Antibody replacements at the surface of ZapA

The antibody fragment studied here covers parts of two helices and the loop between them on ZapA, a cell division protein from Bacteroidales. This surface mixes small alanines, aromatic rings, polar amides and positively charged side chains.

Target sequence: MGQNIKIKIAGVEYPLVASSPEMERMMRLAADAINQKLTAYDAKYPNKTLSDKLSFVALNEAVGRLAYQKRLADADAEAKRLQEDVESYIRNIEKDGR

Starting heavy-chain and light-chain variable domains: VH: EVQLVESGGGLVQPGGSLRLSCAASGFTISSYEMHWVRQAPGKGLEWVAGIQLEYDNRYYADSVKGRFTISADTSKNTAYLQMNSLRAEDTAVYYCARLADFVFDEFDYWGQGTLVTVSS VL: DIQMTQSPSSLSASVGDRVTITCRASQDIFIELAWYQQKPGKAPKLLISWGLLLESGVPSRFSGSGSGTDFTLTISSLQPEDFATYYCQQYLFIPDTFGQGTKVEIK

This is the structural model for those sequences.
């Protein structure tokens, strides 16, 4: 079933449930990344509120997600195009060999 | 049109001083971070100093800390770099650059550069 | 300080070549990396922000990729105006730091 875990973000612990051991690992890695980025922002923007800095983290993560989604879509489109080229090449070889 | 124009460079002896100016137009410097980036002849880019005007936070590279002072005059829309105790290794083209908004934390506009030569 | 290491330091290429430049950060900078182009006697020009977003007016033959510590700038078909020096820059940690540059020359 789920696993009860505690995730610390910006010094606050949150009781959460992870659906699997892999999900727990991903949640801990994500929390570590958020906290690491907040630490960088604390040094860079000492006069911004925690709410502002968390909003900047969220924006940065959303941009990253959207960019990777585009990369995956582009890679899938390229793979399909190469598959079509290979199939066309094979058909031409079969015609010539007969 | 956003423009940054550096001035104040020149030839100076080791141990001397110069003050660089960066006049901004097309935007209000009080809403941005202003930075100095230098490039020694034939070398790469080296960040030197930055100022966050909203909170008057000032940042310096270790190589210039204690010798250089960044400042700004918002009434003249101009940033400054006071360079003291100059050394031969400070010889470079000095660029003024604007940091983009927080969301796009890169240098989106650069001036043409002003040459500082430190030579006896 | 975050060290940014570019590879190669220089390369020679012909018009039409595919050129790849890499940039490695000494620690995780997520996607907060920019790429700049600098031609002799000119100021640097911002090409790519956030590791992969093209600035307005930058030709589509330029692309960026990567996250974390490893980033790549690619020019898919090199043009005569692309012979320049390219710099990466991290802007997550203070102080901002640049790679040492990659000079792209005519073969």
């Amino acid at each position: 079933m789920g696993q009860n875990i505690k995730i610390k973000i910006a010094g606050v612990e949150y009781p959460l449930v992870a659906s699997s051991p892999e999900m727990e690992r991903m949640m801990r890695l994500a929390a570590d990344a958020i906290n690491q980025k907040l630490t960088a922002y604390d040094a860079k923007y000492p006069n911004k509120t925690l709410s502002d800095k968390l909003s900047f983290v969220a924006l940065n993560e959303a941009v990253g997600r959207l960019a990777y989604q585009k990369r995956l879509a582009d890679a899938d489109a390229e793979a399909k195009r190469l598959q079509e080229d290979v199939e066309s090449y094979i058909r031409n070889i079969e015609k010539d060999g007969r | 049109e956003v423009q940054l124009v550096e001035s104040g460079g020149g030839l100076v002896q080791p141990g001397g001083s110069l003050r660089l100016s960066c006049a901004a137009s097309g935007f209000t410097i009080s809403s941005y971070e202003m930075h100095w980036v230098r490039q020694a002849p034939g070398k790469g880019l080296e960040w030197v100093a930055g100022i966050q005007l909203e909170y008057d936070n000032r940042y310096y590279a270790d190589s210039v800390k204690g010798r250089f002072t960044i400042s700004a005059d918002t009434s003249k829309n101009t940033a400054y770099l006071q360079m003291n105790s100059l050394r031969a290794e400070d010889t470079a083209v000095y660029y003024c650059a604007r940091l983009a908004d927080f969301v796009f934390d890169e240098f989106d506009y650069w001036g043409q550069g002003t040459l500082v030569t430190v030579s006896s | 300080d975050i060290q940014m290491t570019q590879s190669p330091s220089s390369l020679s290429a012909s018009v039409g070549d595919r050129v790849t430049i890499t940039c490695r950060a000494s620690q995780d900078i997520f996607i907060e990396l920019a790429w700049y182009q600098q031609k002799p006697g000119k100021a640097p020009k911002l090409l790519i922000s956030w590791g992969l977003l093209l600035e307005s007016g930058v030709p589509s033959r330029f692309s960026g990729s990567g996250s974390g510590t490893d980033f790549t700038l690619t020019i898919s078909s090199l043009q005569p105006e692309d012979f320049a020096t390219y710099y990466c820059q991290q802007y997550l940690f203070i102080p901002d730091t640049f790679g040492q540059g990659t000079k792209v020359e005519i073969k």

All structures and effects on binding described here come from a prediction model, and none from laboratory measurement. Residues are numbered sequentially along each chain, not by an antibody numbering scheme. Each design is made from the incumbent, the best design so far, and compared with it.

Design 1. What does the light-chain replacement E32D do? In the starting antibody, this CDR-L1 glutamate forms a hydrogen bond with target Y41. Result: Predicted binding is improved, and this design becomes the incumbent. The aspartate bonds to target N60 instead. It keeps the negative charge on a side chain one carbon shorter, which may fit better between the two helices.

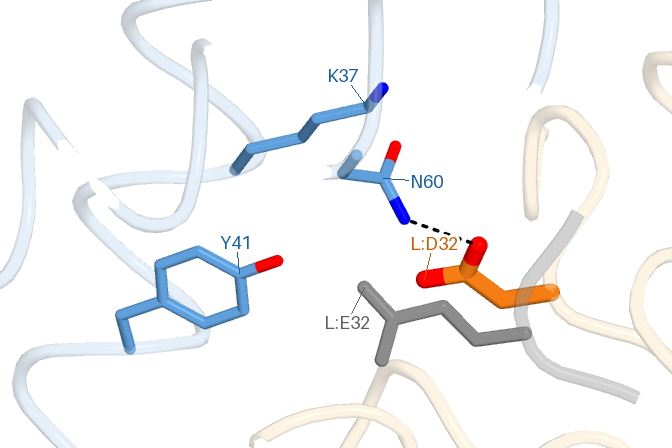
Light-chain E32D near target K37, Y41 and N60, with the old side chain in gray, the new one in orange and the target's residues in blue. Only one of the repeated predictions is pictured each time, with dashes for its possible hydrogen bonds; the text follows the consensus of the predictions, so the two can differ.

Design 2. How does light-chain L92D affect the interface? This CDR-L3 leucine rests against target A40, and its backbone forms a hydrogen bond with target K44. Result: The predicted effect is strongly negative, so L92 stays. The model cannot place the antibody with confidence, leaving no new contacts to interpret. A plausible reason is that a short, charged side chain cannot supply leucine's nonpolar packing and is costly to shield from water.

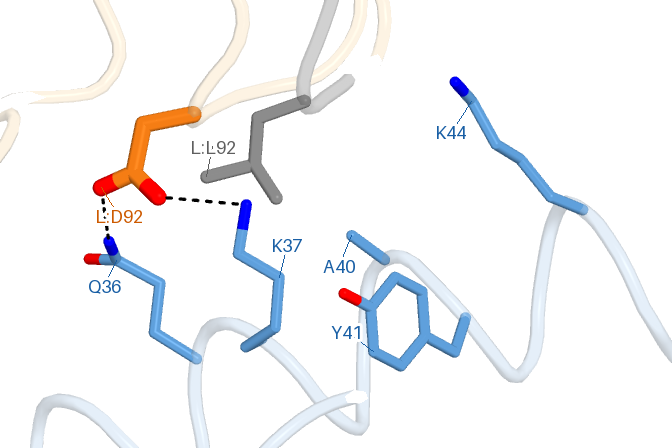
Light-chain L92D with target Q36, K37, A40, Y41 and K44.

Design 3. What follows from light-chain I94L? The isoleucine, also in CDR-L3, lies against target K44. Result: The design ranks higher and is the new incumbent, carrying both E32D and I94L. Leucine keeps the K44 contact and also reaches target A43, while heavy-chain F104 gains contact with target V63. Leucine branches farther from the backbone than isoleucine, which may help it settle along the hydrocarbon stem of the lysine.

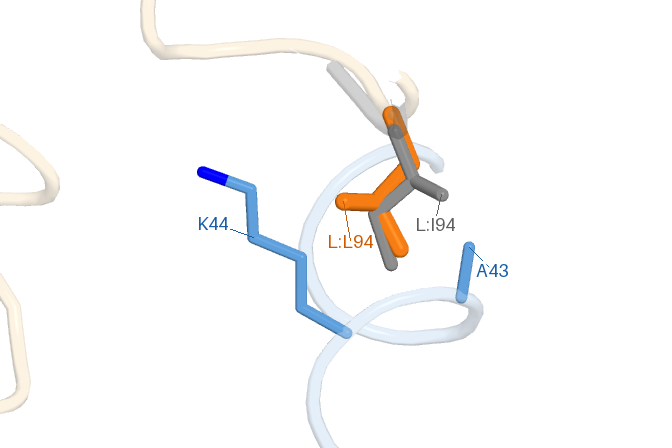
Light-chain I94L beside target A43 and K44.

Design 4. What happens when heavy-chain Y55G is combined with light-chain F30N and L52R? Heavy-chain Y55 touches target N47, light-chain F30 covers target A33, Q36 and K37, and light-chain L52 lies against target A67, Y68 and R71. Result: Predicted binding is greatly reduced, and none of the replacements is kept. No reliable bound arrangement emerges. Losing two aromatic rings probably removes useful packing, and the new arginine may repel target R71, but the effect cannot be assigned to any one change.

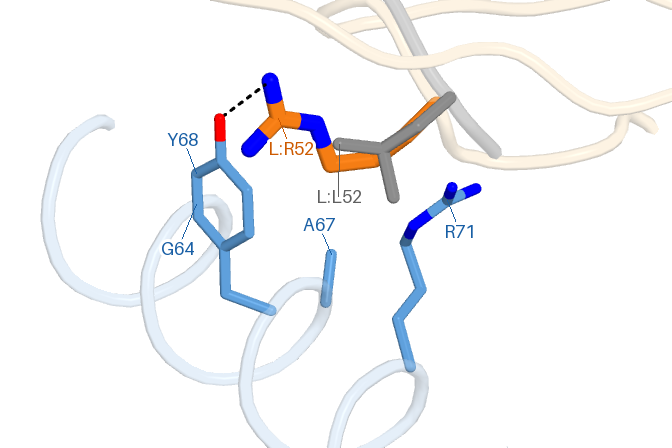
Light-chain L52R, one of this design's three replacements, with target G64, A67, Y68 and R71.

Design 5. What is the effect of heavy-chain F102P? This CDR-H3 phenylalanine presses against target Y45 and F56, and its backbone bonds to Y45. Result: Predicted binding is essentially unchanged, and the incumbent stands. The proline makes no persistent contact with the target, and light-chain L94 loses touch with target A43. The contacts do not explain why these losses cost so little, though they suggest that the aromatic ring is dispensable.

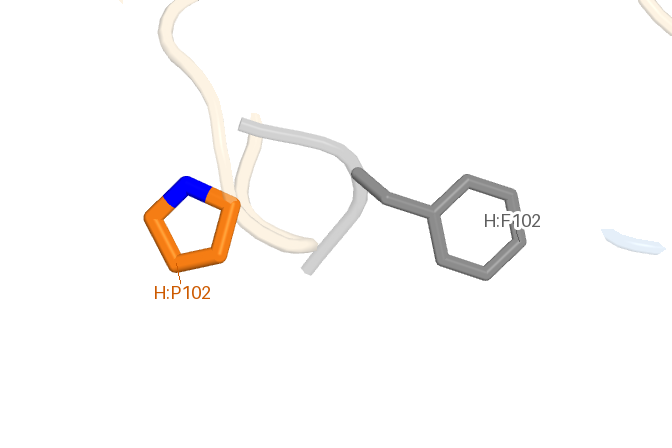
Heavy-chain F102P, with the old binder laid onto the new pose and no target residue close enough to be drawn.

Design 6. How does light-chain L52I compare? The CDR-L2 leucine meets target A67, Y68 and R71 on the second helix. Result: The design ranks about level with the incumbent, which keeps L52. Isoleucine touches the same residues. Elsewhere, heavy-chain Y55 gains a hydrogen bond to target K48, and heavy-chain F104 takes over from its neighbor V103 against target L59. This patch appears to accept either shape of medium-sized nonpolar side chain.

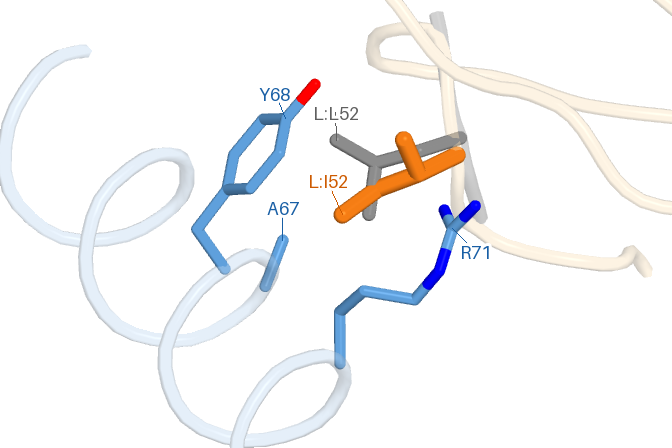
Light-chain L52I with target A67, Y68 and R71.

Design 7. What does light-chain L94Y do? The incumbent's leucine sits against target A43 and K44. Result: The replacement is predicted to impair binding and is dropped. Tyrosine retains the K44 contact but not the one with A43, and light-chain D96 gains a salt bridge to target K44. The broad, rigid ring may fit less closely than leucine, and the added salt bridge does not appear to compensate.

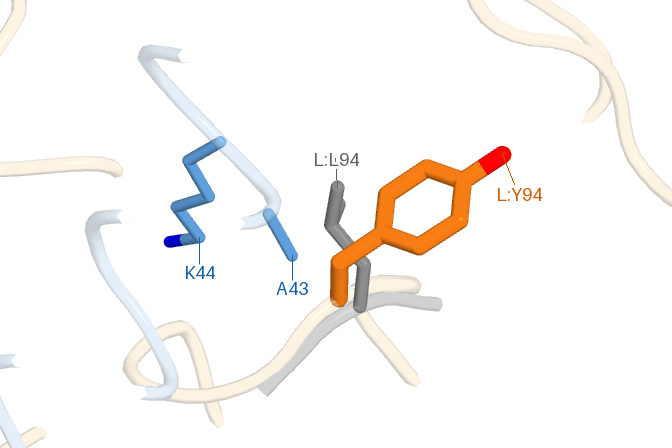
Light-chain L94Y next to target A43 and K44.

Design 8. What comes of light-chain L92E? In the present incumbent, the leucine contacts target K37 and A40, with a backbone hydrogen bond to target K44. Result: The design ranks far lower, and the incumbent is retained. As with aspartate, the model finds no dependable way to seat the antibody. Nearby lysines might seem to invite an acid, but neither length of acidic side chain substitutes for leucine, suggesting that nonpolar packing matters more here than charge pairing.

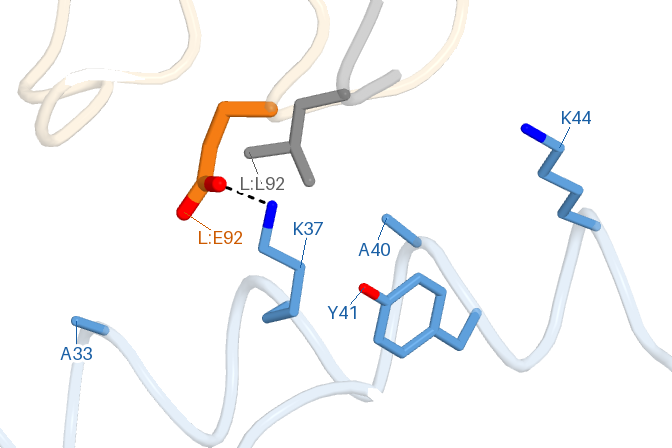
Light-chain L92E with target A33, K37, A40, Y41 and K44.

Design 9. How does light-chain L92S fare? It replaces the same leucine, which lies against target K37 and A40 and bonds through its backbone to target K44. Result: Predicted binding is sharply reduced, so leucine remains. The position of the antibody is again uncertain. Serine is uncharged, so negative charge alone cannot account for the losses at this site. The likelier common cause is removal of leucine's hydrophobic bulk, which may both cover the helix and support the shape of CDR-L3.

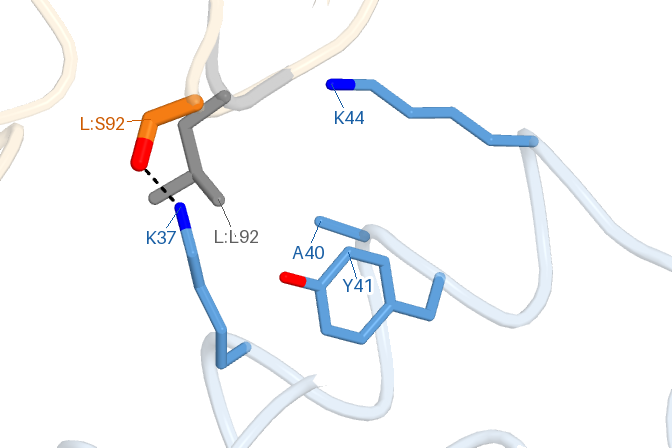
Light-chain L92S with target K37, A40, Y41 and K44.

Design 10. What changes with light-chain L94Q? The leucine being replaced touches target A43 and K44. Result: The predicted effect is negative, and L94 is kept. Glutamine contacts K44 but not A43, while heavy-chain F104 gains contact with target L59. Isoleucine, tyrosine and glutamine all miss A43 and all rank below leucine, so the preference seems to depend on shape as well as nonpolar character.

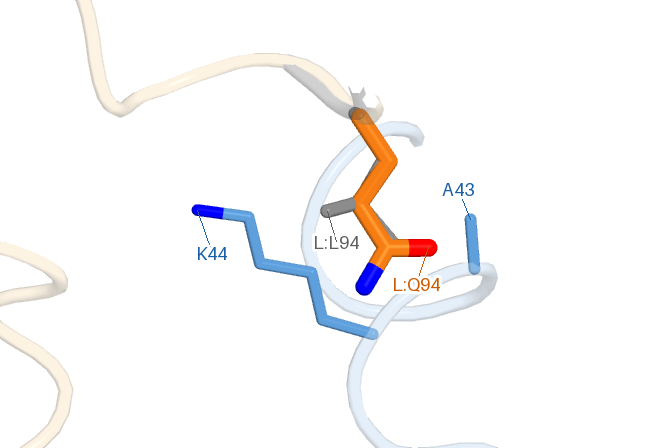
Light-chain L94Q beside target A43 and K44.

Design 11. What is the effect of light-chain D28E? This CDR-L1 aspartate has no lasting contact with the target. Result: Predicted binding is about the same, and the replacement is not carried forward. The longer glutamate only grazes target Q36, and heavy-chain F104 loses its contact with target V63. Position 28 probably lies too near the rim of the interface for one acid to offer much over the other.

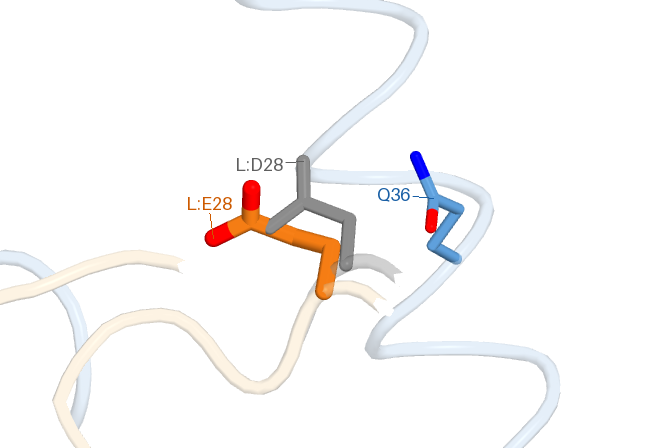
Light-chain D28E near target Q36.

Design 12. What happens with light-chain F93R? The CDR-L3 phenylalanine rests on target A40. Result: This design ranks lower, leaving the incumbent in place. Arginine just brushes target Q36, T39 and A40, and the neighboring light-chain L92 loses both its contact with A40 and its backbone bond to target K44. Heavy-chain V103 also leaves target L59, although heavy-chain Y55 gains a hydrogen bond to target K48. A flexible, charged side chain probably covers the alanine less well than a flat ring and may unsettle the loop.

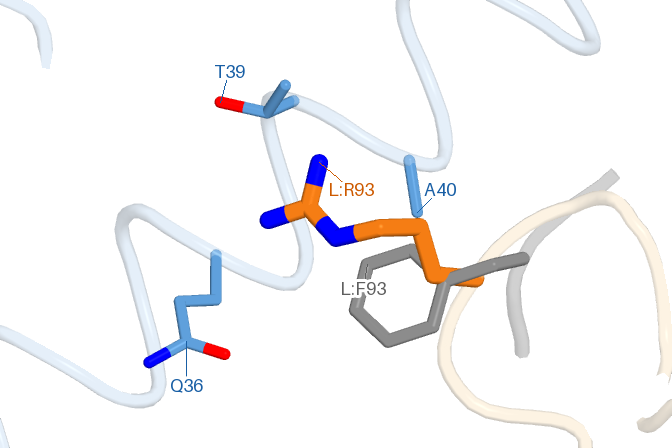
Light-chain F93R with target Q36, T39 and A40.

Design 13. What does heavy-chain F102P do together with light-chain F30Y and I31H? Heavy-chain F102 contacts target Y45 and F56, with a backbone bond to Y45. Light-chain F30 covers target A33, Q36 and K37, and light-chain I31 touches target G64 and Y68. Result: The combination is predicted to improve binding, and all three replacements enter the incumbent. Heavy-chain P102 now fits against target Y45 and F56, and its backbone bonds to target Y41. Light-chain Y30 stays on target A33 and Q36, while light-chain H31 both lies against target Y68 and forms a hydrogen bond with it. Heavy-chain E33 gains a salt bridge to target K44, plus packing and a hydrogen bond with target Y45. In exchange, light-chain D32 loses its bond to target N60, and light-chain W50 loses its packing against target N60 and V63. The new polar contacts may underlie the gain. F102P alone makes no clear difference, so the light-chain changes probably contribute, but no single replacement can be credited.

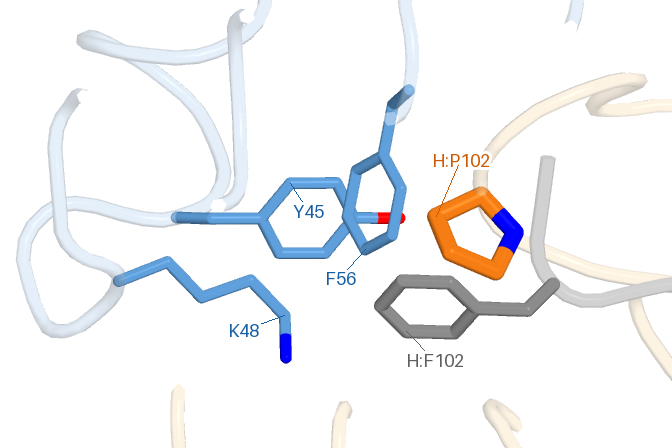
Heavy-chain F102P, one of this design's three replacements, with target Y45, K48 and F56.

Design 14. How does heavy-chain Y55D affect the interface? This CDR-H2 tyrosine leans on N47 in the target's connecting loop. Result: There is no clear change in predicted binding, and Y55 stays. Aspartate still touches N47 and adds a salt bridge to target K48, but heavy-chain N57 loses its hydrogen bond to N47. The gain and loss may cancel, and a salt bridge exposed to water often contributes little.

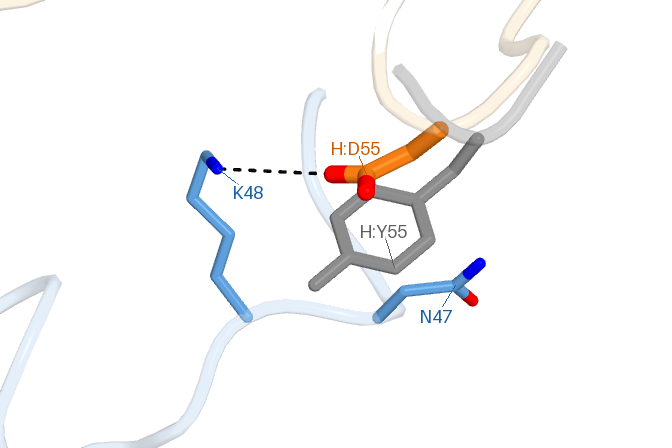
Heavy-chain Y55D with target N47 and K48.

Design 15. What follows from heavy-chain P102Y combined with light-chain F93M and L94R? Heavy-chain P102 contacts target Y45 and F56 and bonds through its backbone to target Y41. Light-chain F93 covers target T39 and A40, and light-chain L94 touches target K44. Result: Predicted binding is reduced, and the incumbent is unchanged. Neither heavy-chain Y102 nor light-chain M93 holds a consistent contact, while light-chain R94 lies against target K44 and bonds to its backbone. Heavy-chain E33 loses its interactions with target K44 and Y45. New contacts join heavy-chain D105 to target Y45, the light-chain Y91 backbone to target K44, and light-chain L92 to target A40. These apparently fail to offset the losses, though the three replacements cannot be judged separately.

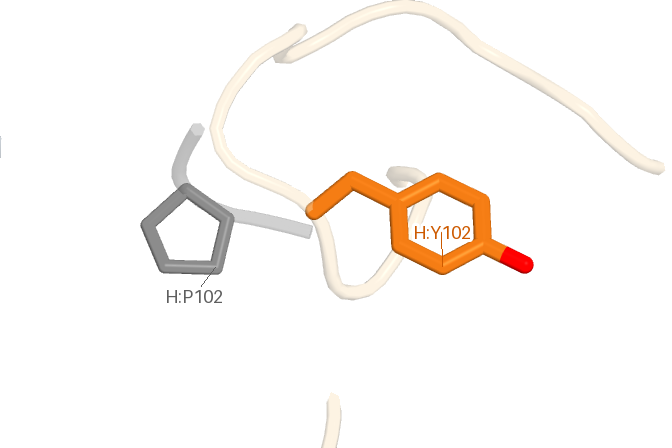
Heavy-chain P102Y, one of three replacements, with the old binder laid onto the new pose and no target residue close enough to be drawn.

The best design overall is design 13, which carries heavy-chain F102P and light-chain F30Y, I31H, E32D and I94L. It ranks far higher than the starting antibody, and the model is moderately confident in its interface.

Final sequences: VH: EVQLVESGGGLVQPGGSLRLSCAASGFTISSYEMHWVRQAPGKGLEWVAGIQLEYDNRYYADSVKGRFTISADTSKNTAYLQMNSLRAEDTAVYYCARLADPVFDEFDYWGQGTLVTVSS VL: DIQMTQSPSSLSASVGDRVTITCRASQDIYHDLAWYQQKPGKAPKLLISWGLLLESGVPSRFSGSGSGTDFTLTISSLQPEDFATYYCQQYLFLPDTFGQGTKVEIK

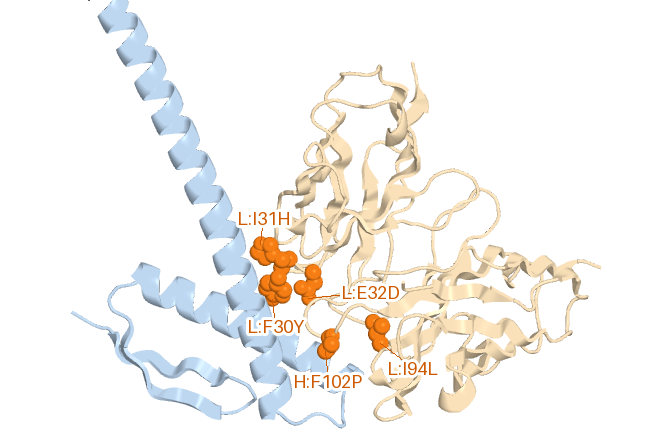
The whole final complex, with the target in pale blue, the binder in pale orange and the side chains that differ from the start as orange spheres.

What does this target want from a binder? Along its first helix, the predictions favor nonpolar cover from CDR-L3: light-chain L92 against target K37, F93 over target T39 and A40, and L94 along target K44. Position 92 is the most sensitive of those tested alone. In CDR-L1, the favored design places an aromatic ring at position 30 over target A33 and Q36, and a short acid at position 32, which ends up paired with target K37.

Around the connecting loop, the favored design pairs heavy-chain E33 and D105 with target K44, and heavy-chain E54 with target K48, although these acids are not tested by replacement. Heavy-chain P102, V103 and F104 cover a largely nonpolar patch formed by target Y45, F56, L59 and V63. Farther along the second helix, light-chain H31 and W50 meet target Y68, and either leucine or isoleucine serves at light-chain position 52.

The predictions argue against acids or serine at light-chain position 92, arginine at 93, and tyrosine or glutamine at 94. Despite the lysines on this surface, they favor keeping close nonpolar packing over trading it for another charge pair.